# Designing an antibody Fv against a NIPSNAP domain

The target is a bacterial NIPSNAP domain-containing protein.

Target sequence: MLHLMYLLKPTQKAHLDMTAFWHWVEKRDEWFYRTLEMTGERRWYVRTIGDNVHCLEHYVTFADEAAWGQYRSAVSKLCKDPEWEKIRTEQSLWWEILDSSLLNDAPFIVNLRK

Starting Fv, numbered sequentially along each chain: VH: QVQLQESGAEVMKPGASVKISCKATGYTFTFFWMEWVKQRPGHGLEWIGEINPSSGSTYYNEKFKGKATFTADTSSNTAYMQLSSLTSEDSAVYYCARDTFVFAYWGQGTTLTVSS VL: DIELTQSPATLSVTPGDSVSLSCRASQSVLDNLHWYQQKSHESPRLLIKYASTLESGIPSRFSGSGSGTDFTLSINSVETEDFGMYFCQQNDLLPYTFGGGTKLEIK

Predicted structure:
């Protein structure tokens, strides 16, 4: 299973009204993934301690590399729609993308209590 | 083919409550927020608030907190707005609208008359 | 709340005239400003989104311009079907707000 991660820093606009920011995040999450059926679970976290406190971590899963490839192709096609691309690029008003990474599952499973 | 069908006109007494419905067809109901808008003659359009049918999350214009309550029924693809403690100021046409960052689809409107 | 001020309140014109309707925001809404038409006894109809993008199915005689605080809806060669109310709306900040409207009427 693959995990795509984004590290996102809210802008000054976001800090001026965090209720509006989270409202925008919720609407954007539904809008962005609406037609992206190759994606699995999505998670949103806020960092509370360590580096980049109060930045967001966003995770989306893919069953395998084929699903990841389908995702890249689908997003590339959506970016050619001027209206979709306008909404996508408005994200820069609300957050800065500090980092992105693609993770695989580790080759072992931690032994869990039965 | 997106269609928002609102419930019929209502005549109510002051102090009563009313529940207006907005039935959605032609799209996946849980993929879009539902907006509610009030229109009084001479007062234009006022945004009441919105509901996310998927999560149940709601946002209200401060002016309507305590007046309006939103719910959604995903089994019937219907959004609801309840207005409580009605006064003559609540006499208006009420619209539902589907949000895709713009209000492209609107219900036909529900006329509410609160009369003595 | 972001206040949207529309002017004029009423605009009386003859079919064939070209007109401009103004919407001014109390603070910047960037291009998150949208225009609606409402004819008598009808629901609002989206005309222009994001200040200048024409909605699908809207005649090309409609156009929008502006950004920040000052916005304009233009109708080139008004037709008889264009008479009615016009509202601007912002969705940059909660609560979403509408302008008071401009009535376009026959002279």
């Amino acid at each position: 299973m693959l995990h795509l991660m984004y590290l996102l820093k809210p802008t000054q606009k976001a800090h001026l009204d965090m209720t509006a920011f989270w409202h925008w995040v919720e609407k954007r999450d539904e809008w962005f993934y609406r037609t992206l059926e190759m994606t699995g679970e999505r998670r949103w976290y806020v960092r509370t301690i360590g580096d980049n406190v109060h930045c967001l971590e966003h995770y989306v899963t893919f069953a395998d590399e084929a699903a990841w490839g389908q995702y890249r192709s689908a997003v590339s096609k959506l970016c050619k729609d001027p209206e979709w691309e306008k909404i996508r690029t408005e994200q820069s008003l609300w957050w800065e993308i500090l980092d992105s990474s693609l993770l695989n599952d580790a080759p072992f499973i931690v032994n869990l209590r039965k | 083919q997106v269609q928002l069908q609102e419930s019929g006109a209502e005549v109510m007494k002051p102090g009563a409550s009313v529940k207006i419905s907005c039935k959605a067809t032609g799209y996946t109901f849980t993929f879009f927020w539902m907006e509610w808008v009030k229109q009084r003659p001479g007062h234009g359009l006022e945004w009441i608030g919105e509901i996310n049918p998927s999560s149940g999350s709601t946002y209200y214009n401060e002016k309507f907190k305590g007046k309006a309550t939103f719910t959604a029924d995903t089994s019937s693809n219907t959004a609801y707005m309840q207005l409580s403690s009605l006064t003559s100021e609540d006499s208006a046409v009420y619209y539902c609208a589907r949000d895709t960052f713009v209000f492209a689809y609107w219900g036909q409107g529900t006329t509410l008359t609160v009369s003595s | 709340d972001i206040e949207l001020t529309q002017s004029p309140a009423t605009l009386s014109v003859t079919p064939g005239d070209s007109v401009s309707l103004s919407c001014r925001a109390s603070q910047s809404v960037l291009d998150n400003l949208h225009w609606y038409q409402q004819k008598s006894h009808e629901s609002p109809r989206l005309l222009i989104k994001y200040a200048s993008t024409l909605e699908s199915g809207i005649p090309s005689r409609f156009s929008g311009s502006g950004s920040g605080t000052d916005f304009t809806l233009s109708i080139n060669s008004v037709e008889t079907e264009d008479f009615g109310m016009y509202f601007c709306q912002q969705n940059d900040l909660l609560p979403y707000t509408f302008g008071g409207g401009t009535k376009l009427e026959i002279k």

The structures and binding changes described here are a model's predictions, not experimental observations.

## The heavy CDR-H2 loop and its neighbours

What happens with heavy S54D, heavy S57D and light K49N together? Predicted affinity falls sharply, and the model cannot place the antibody reliably. In the parent sequence, heavy Ser57 hydrogen-bonds to target Glu26, heavy Ser54 grazes target Glu30, and light Lys49 forms a salt bridge with target Glu83. The new aspartates probably repel the glutamates, while asparagine cannot keep the salt bridge.

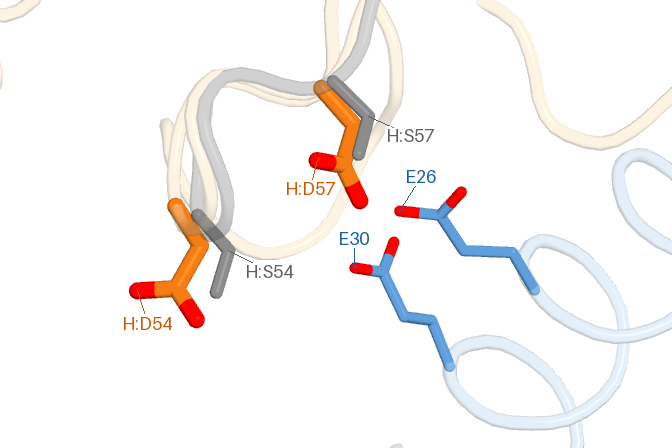
Heavy S54D and S57D overlaid on the parent's pose near target Glu26 and Glu30, with old side chains gray, new ones orange and target residues blue. Here and below, any dashes link polar atoms that lie close in one sampled model; the discussion ignores those that don't recur across predictions.

How does heavy E50V with heavy Y59H fare? It underperforms badly in silico, again without a dependable pose. Heavy Glu50 had hydrogen-bonded to target His23 and paired with target Lys27, and valine can do neither. Heavy Tyr59 also rested on that histidine, so either edit could contribute.

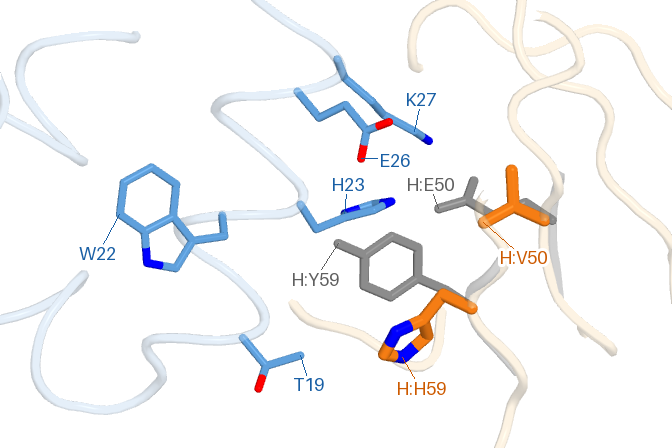
Heavy E50V and Y59H overlaid on the parent's pose near target His23, Glu26 and Lys27.

What about heavy F32Y, S54R and F103I? Computed binding goes up, and this design becomes the parent sequence. Heavy Arg54 forms salt bridges with target Asp29 and Glu30, despite lying near target Arg42. Heavy Tyr32 keeps its ring against target Arg34 and adds a hydrogen bond, while heavy position 103 has no lasting target contact either way. The new polar contacts plausibly outweigh two lost elsewhere, from heavy Phe31 to target Arg34 and from light Asp92 to target Lys13.

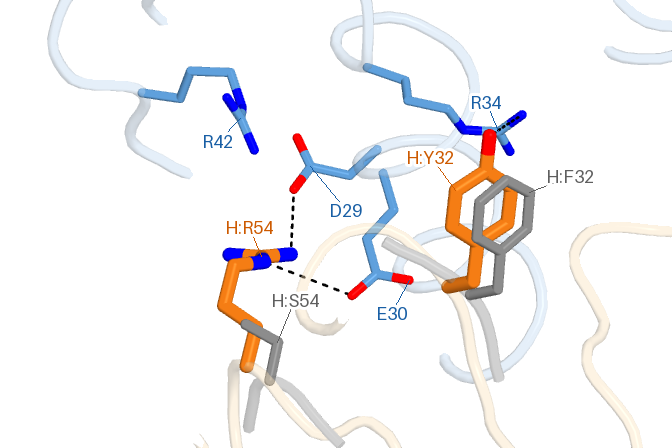
Heavy F32Y and S54R with target Asp29, Glu30, Arg34 and Arg42.

Does heavy Y59I combined with light Y96E change the picture? The predicted effect is strongly negative, and no trustworthy complex emerges. Heavy Tyr59 had packed against target His23, and light Tyr96 had hydrogen-bonded to target Lys27. Glutamate might seem suited to a lysine, but heavy Glu35, Glu50 and Asp99 already surround this one, so another acid may crowd the site with negative charge.

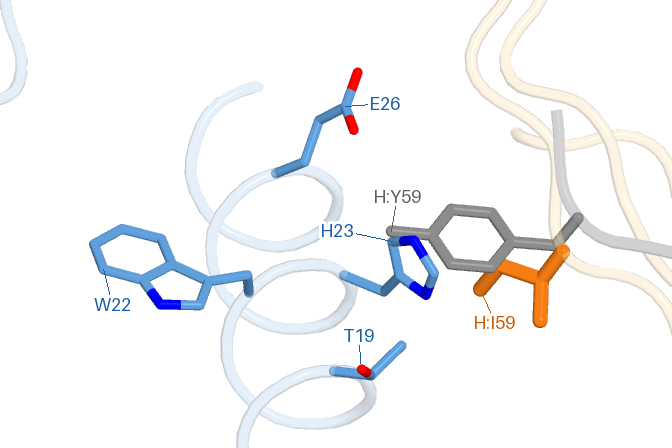
Heavy Y59I with target Thr19, Trp22, His23 and Glu26.

## The heavy loops along the target helix

What follows from heavy F31Y and W33N? The pair is predicted to impair binding, and the antibody adopts a different pose. Heavy Trp33 had covered target His23, Glu26 and Lys27 and hydrogen-bonded to Glu30, whereas the small asparagine bonds to target Arg34 instead. Heavy Tyr31 leaves that arginine for target Trp31, Thr35 and Leu78. Losing the broad ring at heavy 33 may be what lets the antibody shift.

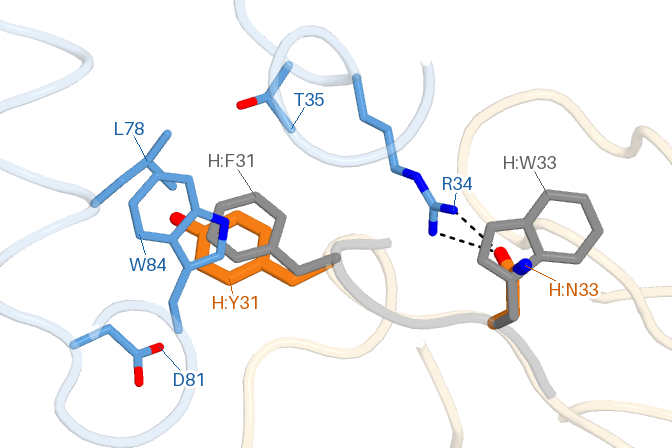
Heavy F31Y and W33N near target Arg34, Thr35 and Leu78, with the old binder overlaid on the new pose.

How do heavy N52R and light L94Y compare with the parent sequence? Predicted affinity falls. Heavy Arg52 replaces hydrogen bonds to target Glu26 and Glu30 with salt bridges to both and to Asp29. Light Tyr94 adds a hydrogen bond to target His23 and touches Ala20. Heavy Ser55 loses its bond to target Glu26, but the contacts mostly look favorable and do not explain the decline.

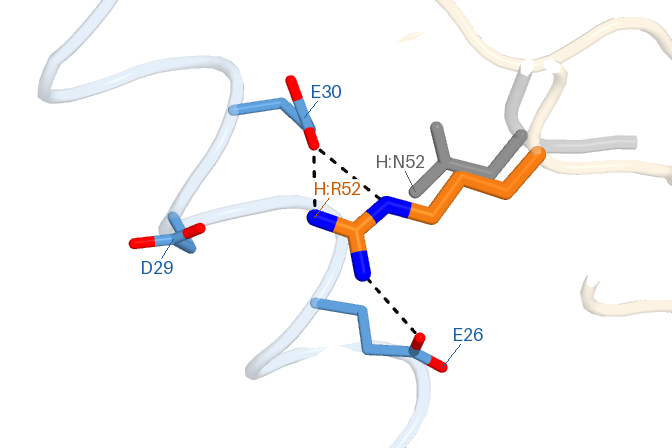
Heavy N52R with target Glu26, Asp29 and Glu30.

And if the edits are heavy F31H and W33F? Computed binding goes up substantially, making this the new parent sequence. Heavy His31 still lies against target Arg34. Heavy Phe33 keeps the packing on target Glu26 and Lys27 but gives up tryptophan's contacts with His23 and Glu30. Heavy Tyr59 gains a hydrogen bond to target Glu26, while heavy Tyr32 loses its bond to Arg34. A compact ring may seat the helix better, though neither edit is tested alone.

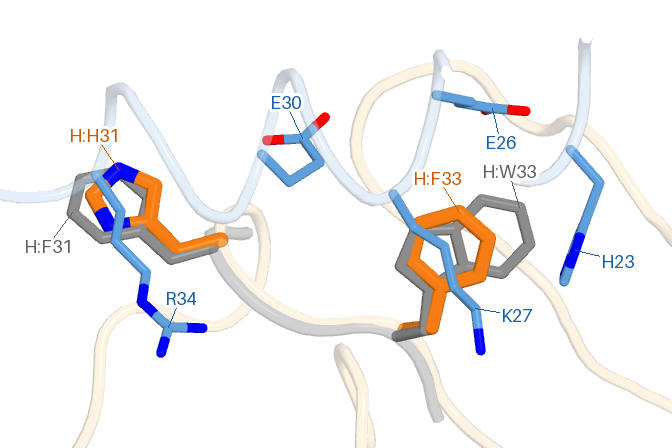
Heavy F31H and W33F with target His23, Glu26, Lys27, Glu30 and Arg34.

Where do heavy F33E, heavy N52H and light Y96Q lead? The design underperforms in silico. Heavy Glu33 touches target Lys27 without forming a salt bridge, heavy His52 packs against target Glu26 and Glu30 without asparagine's hydrogen bonds, and light Gln96 loses hold of target His23 and Lys27. Salt bridges from heavy Glu35 to target Lys27 and heavy Arg54 to target Asp29 also disappear. These combined losses probably account for the result.

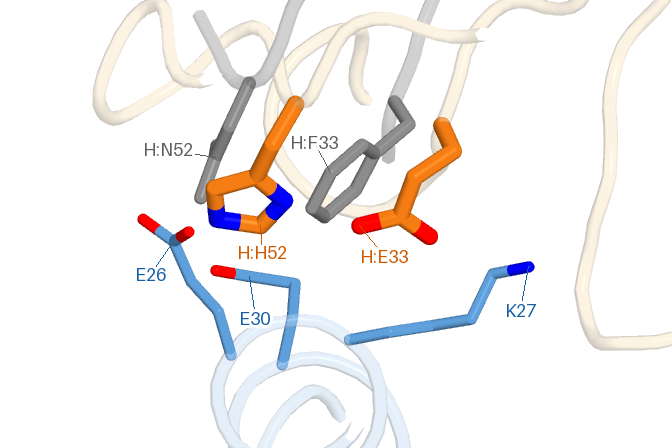
Heavy F33E and N52H with target Glu26, Lys27 and Glu30.

What do heavy S55Y and F101S do? Predicted affinity barely moves, so the parent sequence stays. Heavy Phe101 had nestled among target Trp24, Lys27, Arg28, Trp31 and Ile87, and serine only brushes the last two. Heavy Tyr55 trades a hydrogen bond to target Glu26 for packing there and a bond to Asp29, which heavy Arg54 releases. A gain may offset a loss, or the phenylalanine may matter less than its contacts suggest.

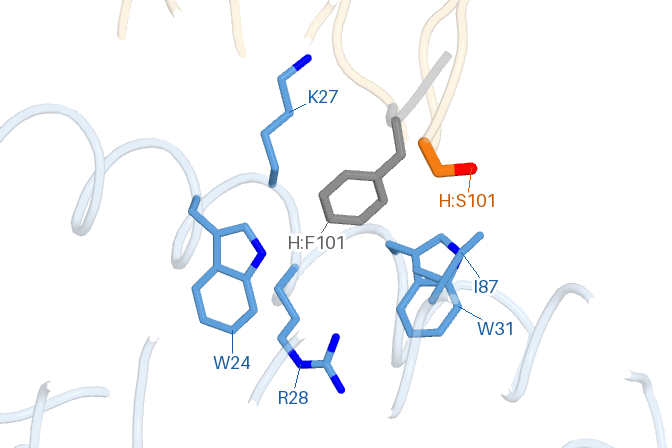
Heavy F101S with target Trp24, Lys27, Arg28, Trp31 and Ile87.

## Charges around target Glu26, Lys27 and Glu30

What is the effect of heavy E35L with R54K? Computed binding stays about level, and neither edit is kept. Heavy Leu35 gives up the salt bridge to target Lys27, and heavy Lys54 pairs with target Glu30 but no longer Asp29. Target Lys27 has other acidic partners, which may make one dispensable.

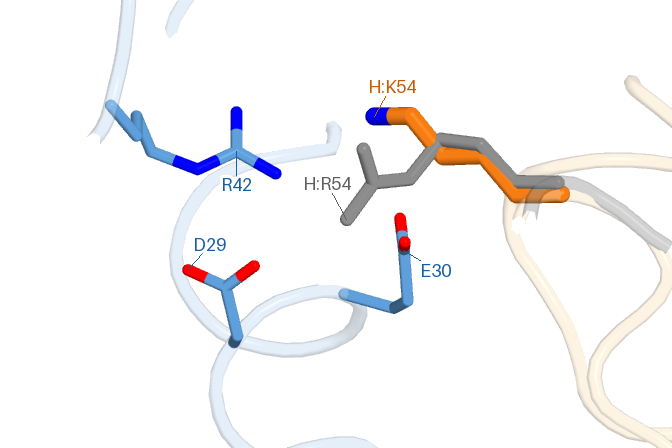
Heavy R54K with target Asp29, Glu30 and Arg42.

How does the model judge heavy Y32Q and S57H? The predicted effect is negative. Heavy His57 preserves the hydrogen bond to target Glu26 and adds packing, but heavy Gln32 hardly reaches target Arg34. Aromatic rings pack well against arginine's flat charged group, so losing the tyrosine is the likelier cause.

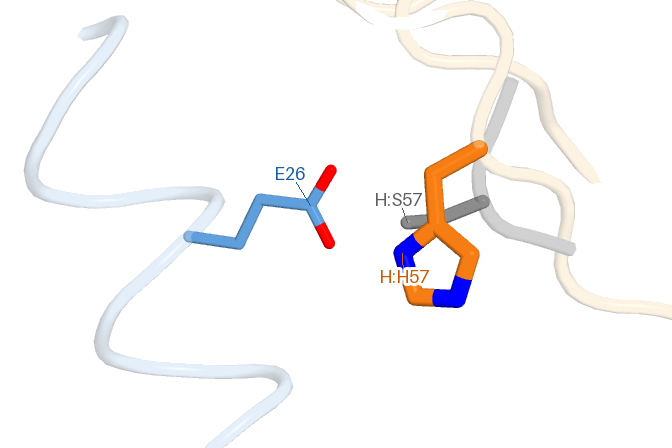
Heavy S57H with target Glu26.

What if heavy S57R comes with heavy Y59L? The design performs about like the parent sequence in silico and is not carried forward. Heavy Arg57 turns a hydrogen bond with target Glu26 into a salt bridge. Heavy Leu59 still packs against target His23 but cannot hydrogen-bond to Glu26, so the two changes may cancel.

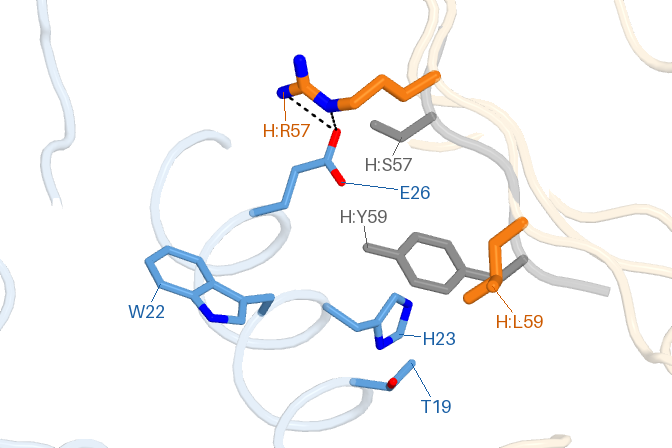
Heavy S57R and Y59L with target Thr19, Trp22, His23 and Glu26.

What comes of heavy N52E with light L94Y? Predicted affinity falls steeply, leaving no convincing pose. Heavy Asn52 had hydrogen-bonded to target Glu26 and Glu30, and a glutamate there would probably repel both. Light Tyr94, replacing a leucine against target His23, has now appeared in two designs predicted to bind less well and may share the blame.

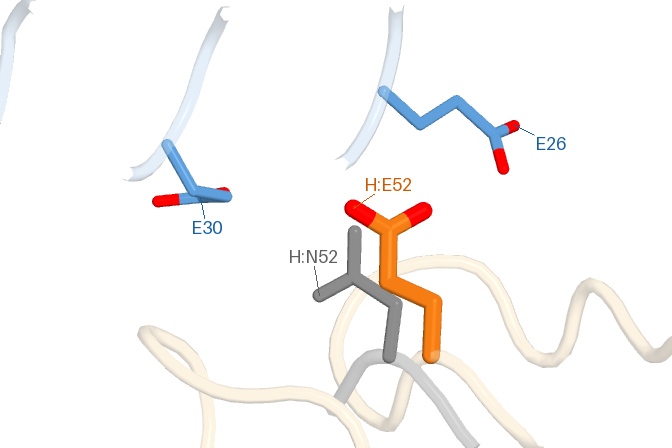
Heavy N52E with target Glu26 and Glu30.

What happens when heavy N52R is paired with heavy D99S? These edits are predicted to improve binding, and both enter the parent sequence. Heavy Arg52 again bridges to target Glu26, Asp29 and Glu30, while heavy Arg54 lets go of Asp29. Heavy Ser99 replaces a salt bridge to target Lys27 with a hydrogen bond, and heavy Thr100 now packs against that lysine. Heavy Ser55 and light Tyr96 each lose a hydrogen bond. The earlier design with heavy Arg52 had a different parent and partner edit, so the arginine's value may depend on its surroundings.

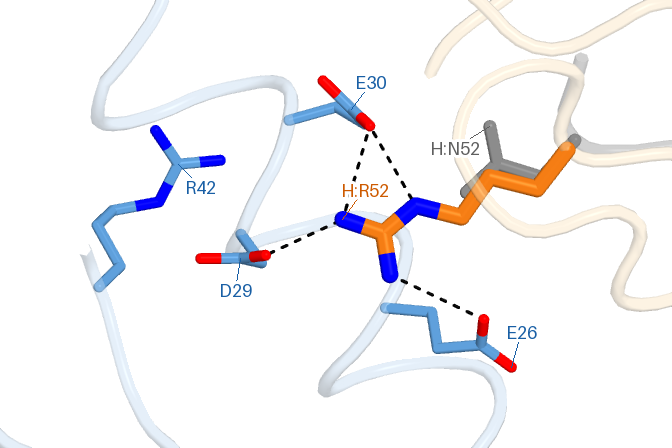
Heavy N52R with target Glu26, Asp29, Glu30 and Arg42.

## The light chain's contacts

How do light Y50R and L94P fare? Computed binding goes down. Light Tyr50 had packed against target Lys86 and Ile87. The arginine keeps Ile87 and pairs with target Glu83, but brings positive charge close to Lys86, which may cancel the benefit. Light Pro94 still touches target His23, while light Lys49 loses its packing on target Glu83 and heavy Tyr59 its bond to target Glu26.

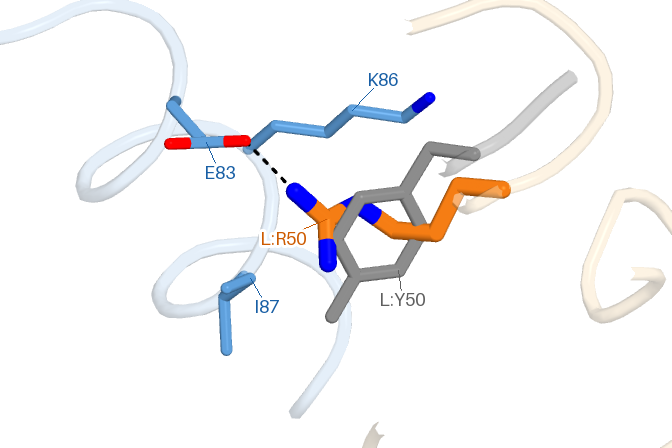
Light Y50R with target Glu83, Lys86 and Ile87.

## What this target wants

The best design carries heavy F31H, F32Y, W33F, N52R, S54R, D99S and F103I. Its modelled interface is confident, and its predicted binding is far better than that of the starting Fv.

Final sequence: VH: QVQLQESGAEVMKPGASVKISCKATGYTFTHYFMEWVKQRPGHGLEWIGEIRPRSGSTYYNEKFKGKATFTADTSSNTAYMQLSSLTSEDSAVYYCARSTFVIAYWGQGTTLTVSS VL: DIELTQSPATLSVTPGDSVSLSCRASQSVLDNLHWYQQKSHESPRLLIKYASTLESGIPSRFSGSGSGTDFTLSINSVETEDFGMYFCQQNDLLPYTFGGGTKLEIK

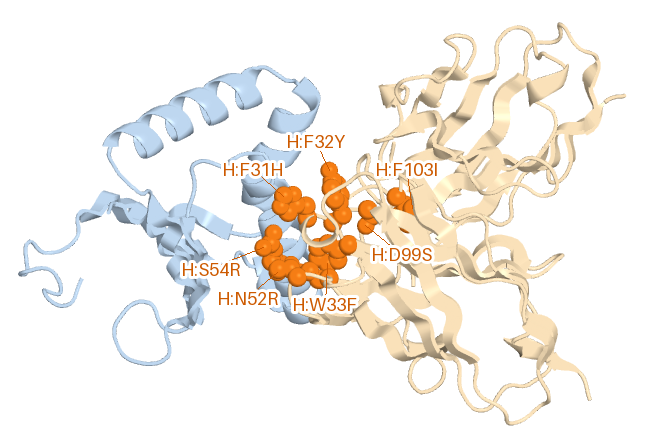
The final complex, with the target pale blue, the binder pale orange and side chains that differ from the start as orange spheres.

The predictions favor positive charge at heavy 52 and 54, facing the acidic patch of target Glu26, Asp29 and Glu30. They favor rings at heavy 31 and 32 against target Arg34, and phenylalanine at heavy 33 across target Glu26 and Lys27. Around target His23 and Lys27, they favor keeping heavy Glu50, light Leu94 and light Tyr96, with tyrosine or leucine at heavy 59. Target Lys27 does not appear to need all three original acids. Light Lys49 and Tyr50 suit the second helix, at target Glu83, Lys86 and Ile87.

The predictions argue against acids at heavy 52, 54 and 57, and against replacing the rings at heavy 32, heavy 33, light 50 or light 96 with polar or charged side chains that lack a ring. Because every design combines edits, these preferences for single positions remain inferences.